Q: What chemical problem does this site on YnaB, an uncharacterized Bacillus subtilis protein, pose for a binder?

A: It mixes many acidic side chains with aromatic and aliphatic patches. A binder has to cover the greasy parts without leaving nearby carboxylates cut off from water and unpaired.

Q: The target sequence is: MEDATFHFKDPASPQEISDIEQKLGVTFPNDYKEFLLQHNGMEMFDGIEILSLEGIIEYNEVQDFPEGYVLIGYHFDGRYVIDTNKSKNGLGYMLYLDSIDDIEDAINLDSNFEIWFDMLVSLNGTKYWEVNPNLQEYYKLVSE

The starting antibody Fv is: VH: QITLKESGPTLVKPTQTLTLTCTVSGFDLSNYFVHWIRQPPGKALEWLGVIKNQKRNYYNAAFMSRLTITKDNSKNQVVLTMNNMDPVDTATYYCARLAARVGFFAYWGQGTLVTVSS VL: DIQMTQSPSSLSASVGDRVTITCKASQDGIVFKAWYQQKPGKAPKLLIYDAHFSLTGVPDRFSGSGYGTDFTFTISSLQPEDIATYFCQQKNGLSNTFGQGTKLEIK

The predicted pose of the binder on its target:
Amino acid sequence: MEDATFHFKDPASPQEISDIEQKLGVTFPNDYKEFLLQHNGMEMFDGIEILSLEGIIEYNEVQDFPEGYVLIGYHFDGRYVIDTNKSKNGLGYMLYLDSIDDIEDAINLDSNFEIWFDMLVSLNGTKYWEVNPNLQEYYKLVSE
Amino acid sequence: QITLKESGPTLVKPTQTLTLTCTVSGFDLSNYFVHWIRQPPGKALEWLGVIKNQKRNYYNAAFMSRLTITKDNSKNQVVLTMNNMDPVDTATYYCARLAARVGFFAYWGQGTLVTVSS
Amino acid sequence: DIQMTQSPSSLSASVGDRVTITCKASQDGIVFKAWYQQKPGKAPKLLIYDAHFSLTGVPDRFSGSGYGTDFTFTISSLQPEDIATYFCQQKNGLSNTFGQGTKLEIK
Repeated sequence: MEDATFHFKDPASPQEISDIEQKLGVTFPNDYKEFLLQHNGMEMFDGIEILSLEGIIEYNEVQDFPEGYVLIGYHFDGRYVIDTNKSKNGLGYMLYLDSIDDIEDAINLDSNFEIWFDMLVSLNGTKYWEVNPNLQEYYKLVSE
Repeated sequence: QITLKESGPTLVKPTQTLTLTCTVSGFDLSNYFVHWIRQPPGKALEWLGVIKNQKRNYYNAAFMSRLTITKDNSKNQVVLTMNNMDPVDTATYYCARLAARVGFFAYWGQGTLVTVSS
Repeated sequence: DIQMTQSPSSLSASVGDRVTITCKASQDGIVFKAWYQQKPGKAPKLLIYDAHFSLTGVPDRFSGSGYGTDFTFTISSLQPEDIATYFCQQKNGLSNTFGQGTKLEIK
């Protein structure tokens, strides 16, 4: 079945990714970079967006995040953030914040980008960490 | 079309409890948060608080001892309860929502003036 | 707790005049992020966010700028419908603080 709730965007180049990493003073995780090399952003489920590199620059300007934290997507007004200070280990760098949260209130999704994306898509955009906490813990265990 | 509307009493006696209901449409309360903000006559707006979920709320420290915010997603309602009202609490009370992806209030109810007097 | 001081508190100007209103935060490093218009008996209307971005549908004559703790809101050519109180807002974490407002009148 074709799912009309997905809108894929054209790939980013390695140069574009490197330029943004340099501008932000961060190194993106490899799995997230692999996603960008396929799609420079994505919209899904009529309210969820993985930002393009251009969107990252635009929307990170209005965030008050500590060094190394990068907003990469939205769940309506909820925010998906990569903690690049942790991403060298491959797991535990994906965070979720409601629009009213400070970084200290972030929910650690205990996931890398790929695991988070697979869970989100498989569950039709459901915020699975809110509905069934055991799914988040289970997915972490089977992914290690 | 996004709308918010405050309802409840417009006159409250000192020491009584104020209860105001914000009814929303055009968005889902599971996806967006509704804030309460008030404006005493001729004075600056004062942010009161916001409910995240039934176990976690964010309140202005000046009011937190008297303030409870609850919500019912199925009814599209957010309820402000403020105890021990005093004449200084006379104000127009607004519910408001942030603009999408912008941390500032683009959507406001029309407001309701609550007068606290004997 | 951050205090916002807005000046002037009231202003009277003619149609076509350039109007400038300022806000000053009590602490360094706070970025003023929003300006609102409020007409009598109405809810505030957000005009400018993040110091200089305008919302869709906001006339070009409204602009914002600022540096450090000092931020400005400008109406480049005042129109009759611009009679209102204008106020700033800053956000510091969960703390939301609003200026006392500038009442703008037309001569």

How should I read the results?

A: Structures and binding changes alike are computed, not measured. Numbering is sequential along each chain, not an antibody scheme. Each variant is built on the baseline, the best design so far, and compared with it.

Q: Does asparagine in place of light-chain Gly93 improve binding?

A: No, it is predicted to be roughly neutral, so the baseline stays. Asparagine hydrogen-bonds to target Asp102, which glycine only grazes, but heavy-chain Tyr58 loses its bond to target Asp101, perhaps cancelling the gain.

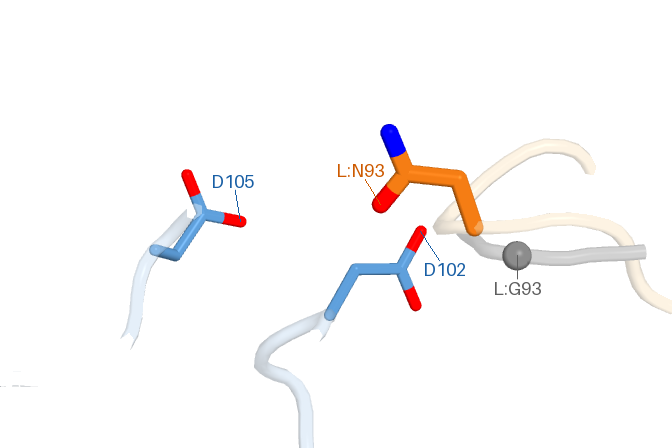
Asparagine (orange) in place of light-chain Gly93 (gray), with target Asp102 and Asp105 (blue). In every panel, a dashed line is a polar contact in that particular model; the text counts only contacts that most of the models share.

Q: With heavy-chain aspartate in place of Asn31, glycine in place of Lys55, lysine in place of Arg101 and threonine in place of Val102, is binding tightened or loosened?

A: Seemingly neither in the model, and none is kept. Lysine preserves arginine's salt bridge to target Glu49 and its packing against Tyr59 and Tyr74. Aspartate still meets target Phe76, and the other two positions make little or no contact.

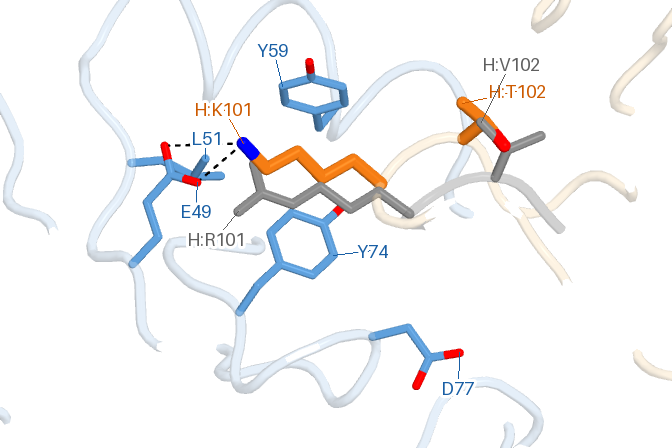
Heavy-chain lysine 101 and threonine 102, with target Glu49, Tyr59 and Tyr74.

Q: True or false: aspartate in place of heavy-chain Asn53, arginine in place of heavy-chain Tyr58 and lysine in place of light-chain Ile30 would boost affinity.

A: True, predicted affinity rises, and this becomes the baseline. In the second heavy-chain binding loop, arginine trades tyrosine's packing and hydrogen bonds for a salt bridge to target Asp105. Lysine reaches target Asp64, while aspartate has no steady contact. Positive charge plausibly suits these acids, though no replacement is isolated.

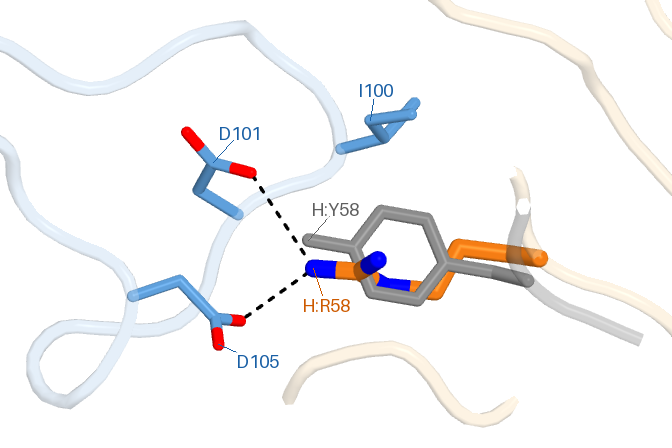
Arginine in place of heavy-chain Tyr58, with target Ile100, Asp101 and Asp105.

Q: Would tyrosine in place of heavy-chain Arg101 change binding?

A: Yes, modelled binding is weaker. Tyrosine in this third-loop position still lies against target Tyr59 and Tyr74, but offers Glu49 a hydrogen bond instead of a salt bridge, suggesting that the charge matters.

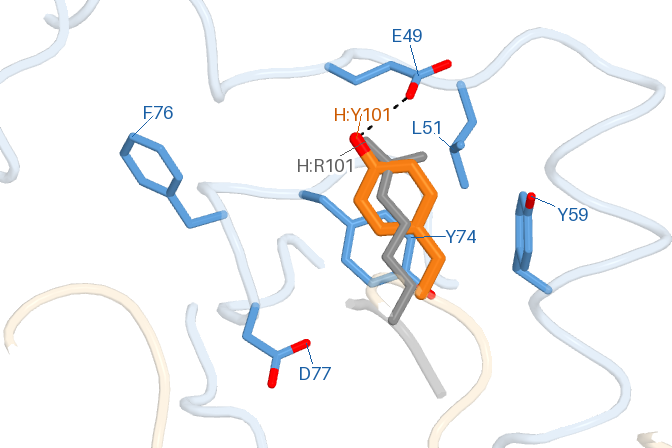
Tyrosine in place of heavy-chain Arg101, with target Glu49, Tyr59 and Tyr74.

Q: Is the variant with heavy-chain isoleucine in place of Arg58 and lysine in place of Ala100 a stronger binder?

A: No, it is predicted to be weaker. Isoleucine touches target Ile100 but forfeits the Asp105 salt bridge. Lysine reaches target Phe76 and the Gly47 backbone, while neighbouring heavy-chain Arg101 loses its backbone bond to target Asp77. Either replacement could be responsible.

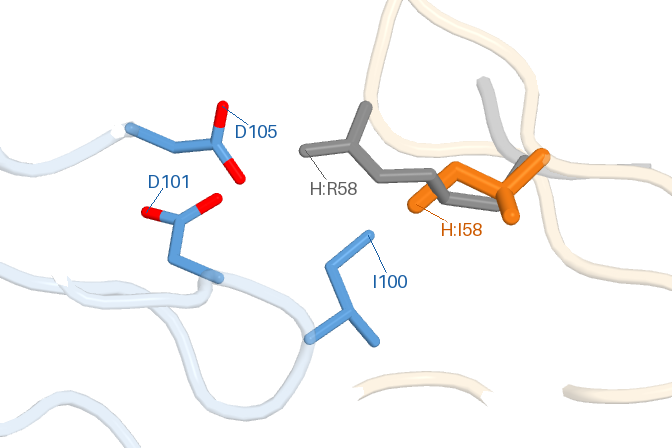
Isoleucine in place of heavy-chain Arg58, with target Ile100 and Asp105.

Q: Do light-chain asparagine in place of Phe32 and glycine in place of Leu94 improve or worsen binding?

A: They improve predicted binding, and both join the baseline. Phenylalanine's packing against target Val62 and Gln63, and leucine's against Ile100, Asp101 and Asp102, give way to glancing contacts. These losses don't explain the gain.

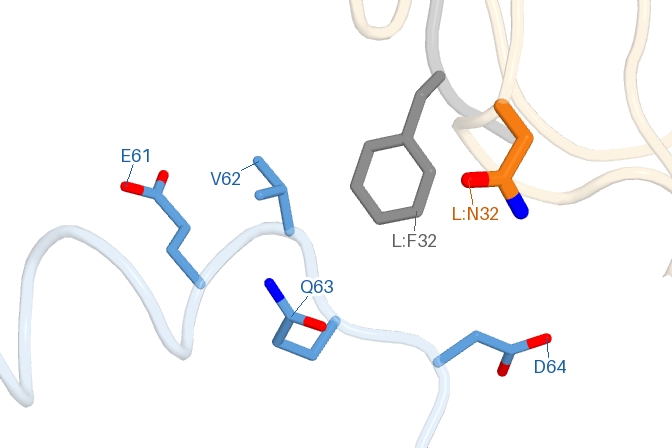
Asparagine in place of light-chain Phe32, with target Val62, Gln63 and Asp64.

Q: Does binding improve with methionine in place of heavy-chain Arg58, phenylalanine in place of heavy-chain Arg101 and serine in place of light-chain Asp50?

A: No, it is predicted to be far worse. The antibody cannot be placed reliably, so its new contacts are unknown. Removing the arginines that pair with target Glu49, Asp101 and Asp105 is a plausible cause.

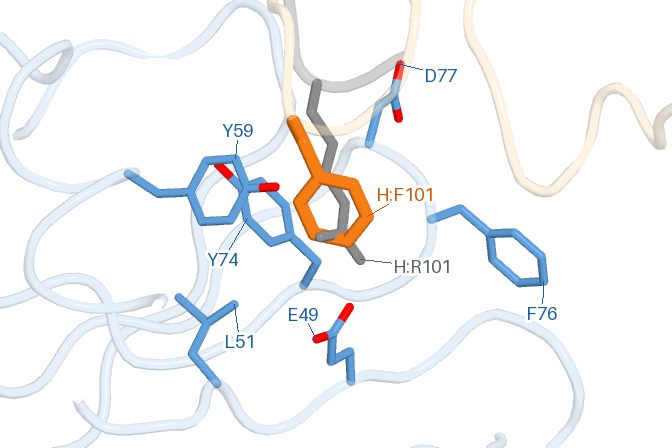
Phenylalanine in place of heavy-chain Arg101, with target Glu49, Tyr59 and Tyr74.

Q: With heavy-chain asparagine in place of Ala100 and leucine in place of Arg101, is binding tightened or loosened?

A: Greatly loosened, by the look of the prediction. Leucine retains target Tyr74 but loses Glu49, Tyr59 and Asp77. Asparagine, like alanine, only brushes the surface and apparently cannot compensate.

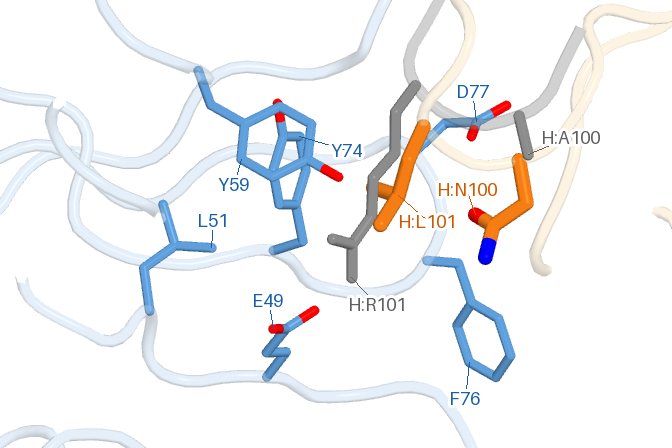
Heavy-chain asparagine 100 and leucine 101, with target Glu49, Tyr74 and Asp77.

Q: True or false: phenylalanine in place of heavy-chain Lys52 and lysine in place of light-chain Gly93 would boost affinity.

A: False; computed affinity dips slightly. Phenylalanine keeps the packing against target Asp98 and Ile100 but drops the salt bridges to Asp98 and Asp101. The new lysine pairs with target Glu104, perhaps a partial offset.

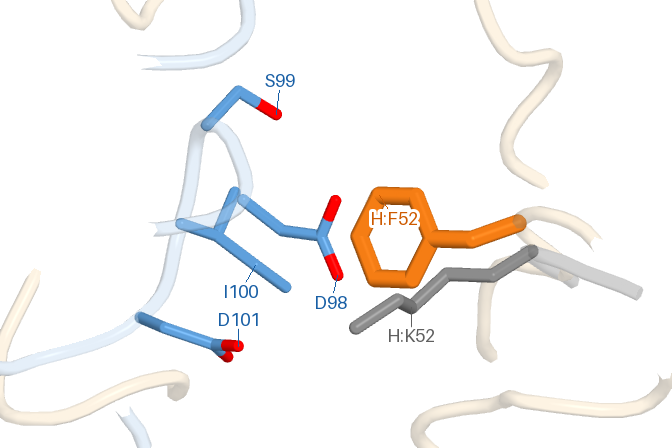
Phenylalanine in place of heavy-chain Lys52, with target Asp98, Ile100 and Asp101.

Q: Would heavy-chain serine in place of Phe33, phenylalanine in place of Lys52, lysine in place of Arg101 and proline in place of Gly103 change binding?

A: Yes, it is expected to be slightly stronger, and all four enter the baseline. Serine exchanges packing against target Asp98 for hydrogen bonds to Asp77 and Ser99. Phenylalanine again sacrifices salt bridges, but heavy-chain Arg56 now pairs with target Asp98, which may compensate. Lysine holds target Glu49, and proline has no steady contact. The credit belongs to the set.

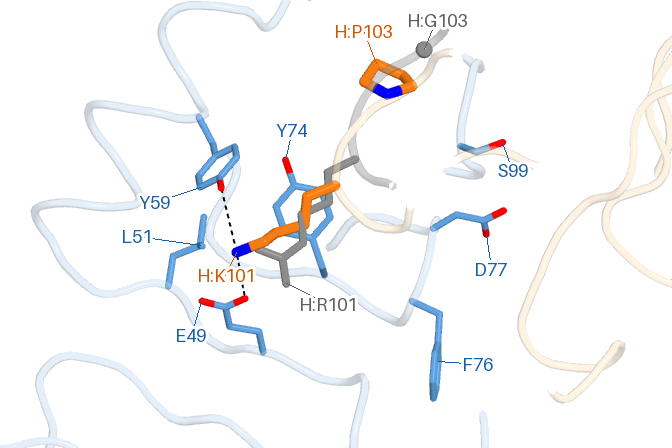
Heavy-chain lysine 101 and proline 103, with target Glu49, Tyr59 and Tyr74.

Q: Is the variant with histidine in place of heavy-chain Arg56 stronger than the baseline?

A: No, it is modelled as weaker. Arginine bridges target Asp98 and Glu130 and rests against Ile107. Histidine hydrogen-bonds to target Asp98 and Asp101, but being shorter and mostly neutral, it probably matches these acids less well.

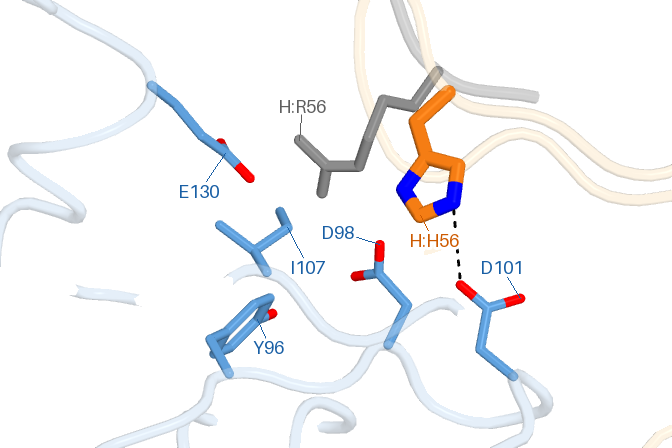
Histidine in place of heavy-chain Arg56, with target Asp98, Asp101 and Glu130.

Q: Can you tell me whether methionine in place of heavy-chain Tyr32 improves or worsens binding?

A: Neither; the prediction looks neutral, so tyrosine stays. Both sit against target Phe76 and Asp77, suggesting that this first-loop contact doesn't require a ring.

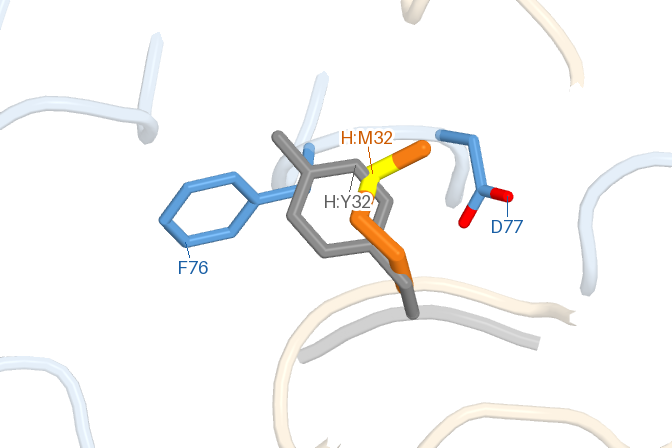
Methionine in place of heavy-chain Tyr32, with target Phe76 and Asp77.

Q: Does binding improve with heavy-chain alanine in place of Asn31 and phenylalanine in place of Arg56, plus light-chain valine in place of Asp50 and tyrosine in place of Gly93?

A: No, predicted binding worsens. The antibody docks differently, with phenylalanine against target Leu91 and Asp110. Losing arginine's salt bridges may contribute, but four replacements and a new pose obscure the cause.

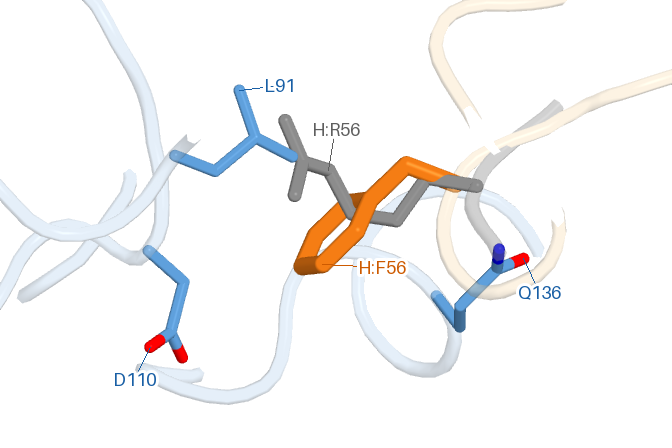
Phenylalanine in place of heavy-chain Arg56, with target Leu91 and Asp110 and the old binder overlaid on the new pose.

Q: With heavy-chain isoleucine in place of Asn31 and tyrosines in place of Ala100 and Lys101, is binding tightened or loosened?

A: Loosened, according to the model. The pose changes: isoleucine leaves target Phe76 for Glu114 and Ile115, and the tyrosines settle around Glu34, Phe35 and Gln38. Losing the bridge to target Glu49 may help dislodge the antibody.

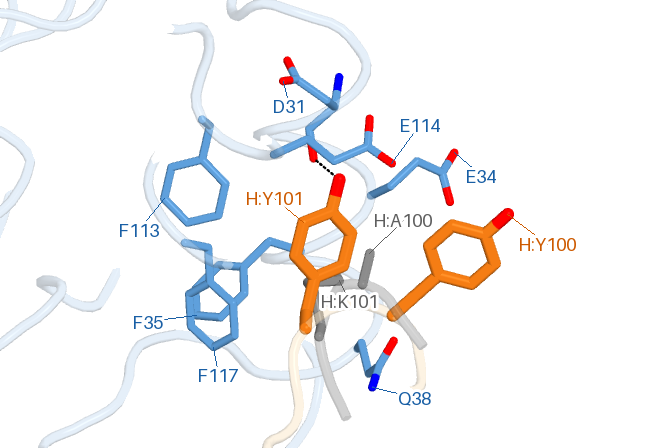
Heavy-chain tyrosines 100 and 101, with target Glu34, Phe35 and Gln38 and the old binder overlaid on the new pose.

Q: True or false: proline in place of heavy-chain Lys101 would boost affinity.

A: False; predicted affinity falls. Proline still touches target Tyr59 and Tyr74 but loses the Glu49 salt bridge and Tyr59 hydrogen bond. Packing alone seems insufficient.

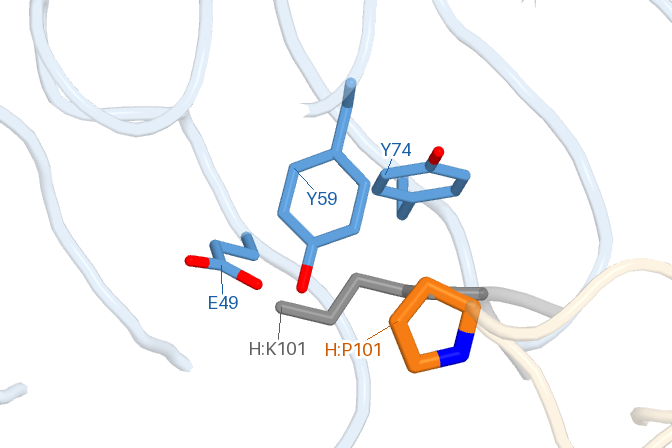
Proline in place of heavy-chain Lys101, with target Glu49, Tyr59 and Tyr74.

Q: Would heavy-chain tyrosine in place of Phe52 and prolines in place of Ala100 and Lys101 change binding?

A: Yes, computed binding weakens. Tyrosine adds a hydrogen bond to target Asp101, and the first proline extends alanine's packing to target Tyr74 and Asp77. Apparently these don't make up for the missing Glu49 bridge.

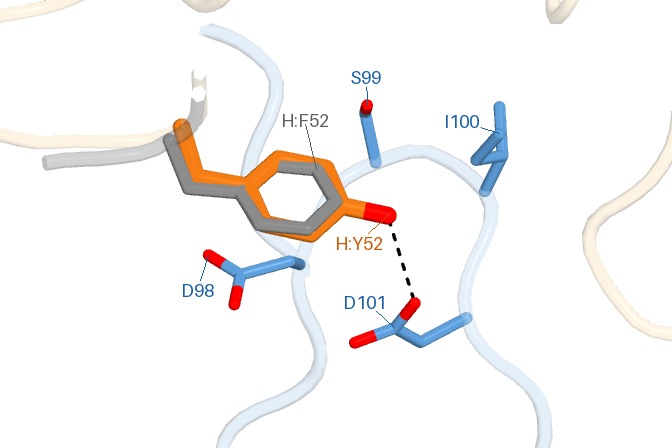
Tyrosine in place of heavy-chain Phe52, with target Asp98, Ile100 and Asp101.

Q: Is the variant with heavy-chain valine in place of Asn31, asparagine in place of Arg58, histidine in place of Ala100 and isoleucine in place of Lys101 stronger?

A: No, it is predicted to be far weaker. The antibody shifts, bringing histidine and isoleucine to target Glu34. The removed charges pair with target Glu49, Asp101 and Asp105 in the baseline, so they may anchor its pose.

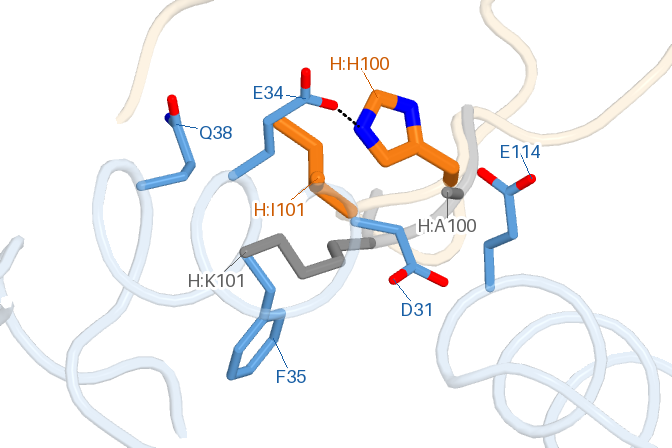
Heavy-chain histidine 100 and isoleucine 101, with target Glu34, Phe35 and Gln38 and the old binder overlaid on the new pose.

Q: Does methionine in place of heavy-chain His35 improve or worsen binding?

A: It slightly improves modelled binding and joins the baseline. Both residues touch target Ile100, and heavy-chain Val50 now does too. Flexible, nonpolar methionine may fit that greasy side chain better.

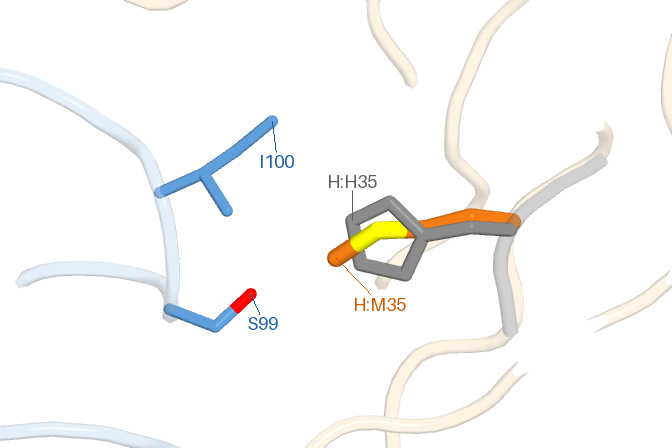
Methionine in place of heavy-chain His35, with target Ser99 and Ile100.

Q: On this baseline, does proline in place of heavy-chain Lys101 improve binding?

A: No, predicted binding is far worse. Packing against target Tyr59 and Tyr74 survives, but the Glu49 bridge goes. Bridges to target Glu130 and Asp64 also disappear, possibly deepening the loss.

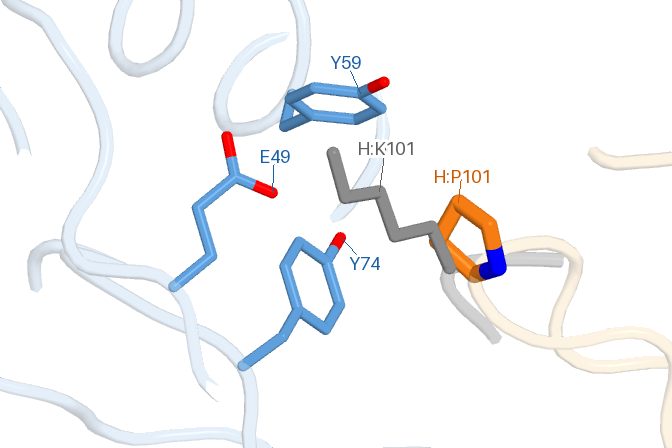
Proline in place of heavy-chain Lys101, with target Glu49, Tyr59 and Tyr74.

Q: Which design comes out best overall?

A: The baseline that gains heavy-chain Met35, predicted to bind far better than the start, with a confidently modelled interface. It also carries heavy-chain Ser33, Phe52, Asp53, Arg58, Lys101 and Pro103, and light-chain Lys30, Asn32 and Gly94.

Its sequence is: VH: QITLKESGPTLVKPTQTLTLTCTVSGFDLSNYSVMWIRQPPGKALEWLGVIFDQKRNRYNAAFMSRLTITKDNSKNQVVLTMNNMDPVDTATYYCARLAAKVPFFAYWGQGTLVTVSS VL: DIQMTQSPSSLSASVGDRVTITCKASQDGKVNKAWYQQKPGKAPKLLIYDAHFSLTGVPDRFSGSGYGTDFTFTISSLQPEDIATYFCQQKNGGSNTFGQGTKLEIK

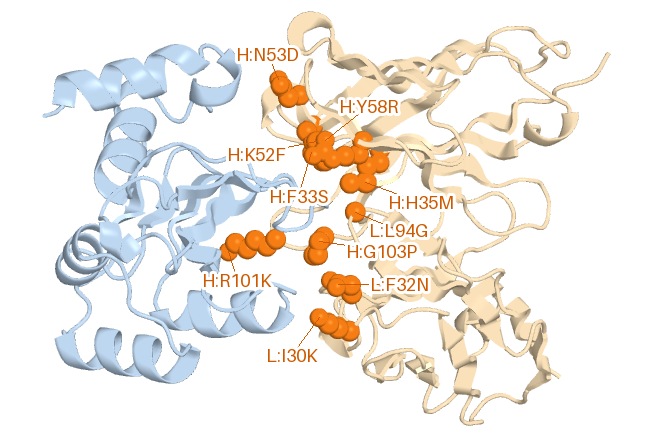
The final complex, with the target pale blue, the binder pale orange and changed side chains as orange spheres.

Q: What does this target want from a binder?

A: Most clearly, the predictions favor lysine or arginine at heavy-chain 101, lying against target Tyr59 and Tyr74 while pairing with Glu49. They also favor arginine at heavy-chain 56 for target Asp98 and Glu130, and nonpolar packing around target Ile100 from heavy-chain Met35, Trp47, Val50 and Phe52. Tyrosine or methionine at heavy-chain 32 can cover target Phe76.

Support for heavy-chain Ser33, Phe52 and Arg58 and light-chain Lys30 comes only from combined replacements. The predictions argue against uncharged residues at heavy-chain 101 and 56, and probably against removing Arg58, even when the substitute offers new packing or hydrogen bonds.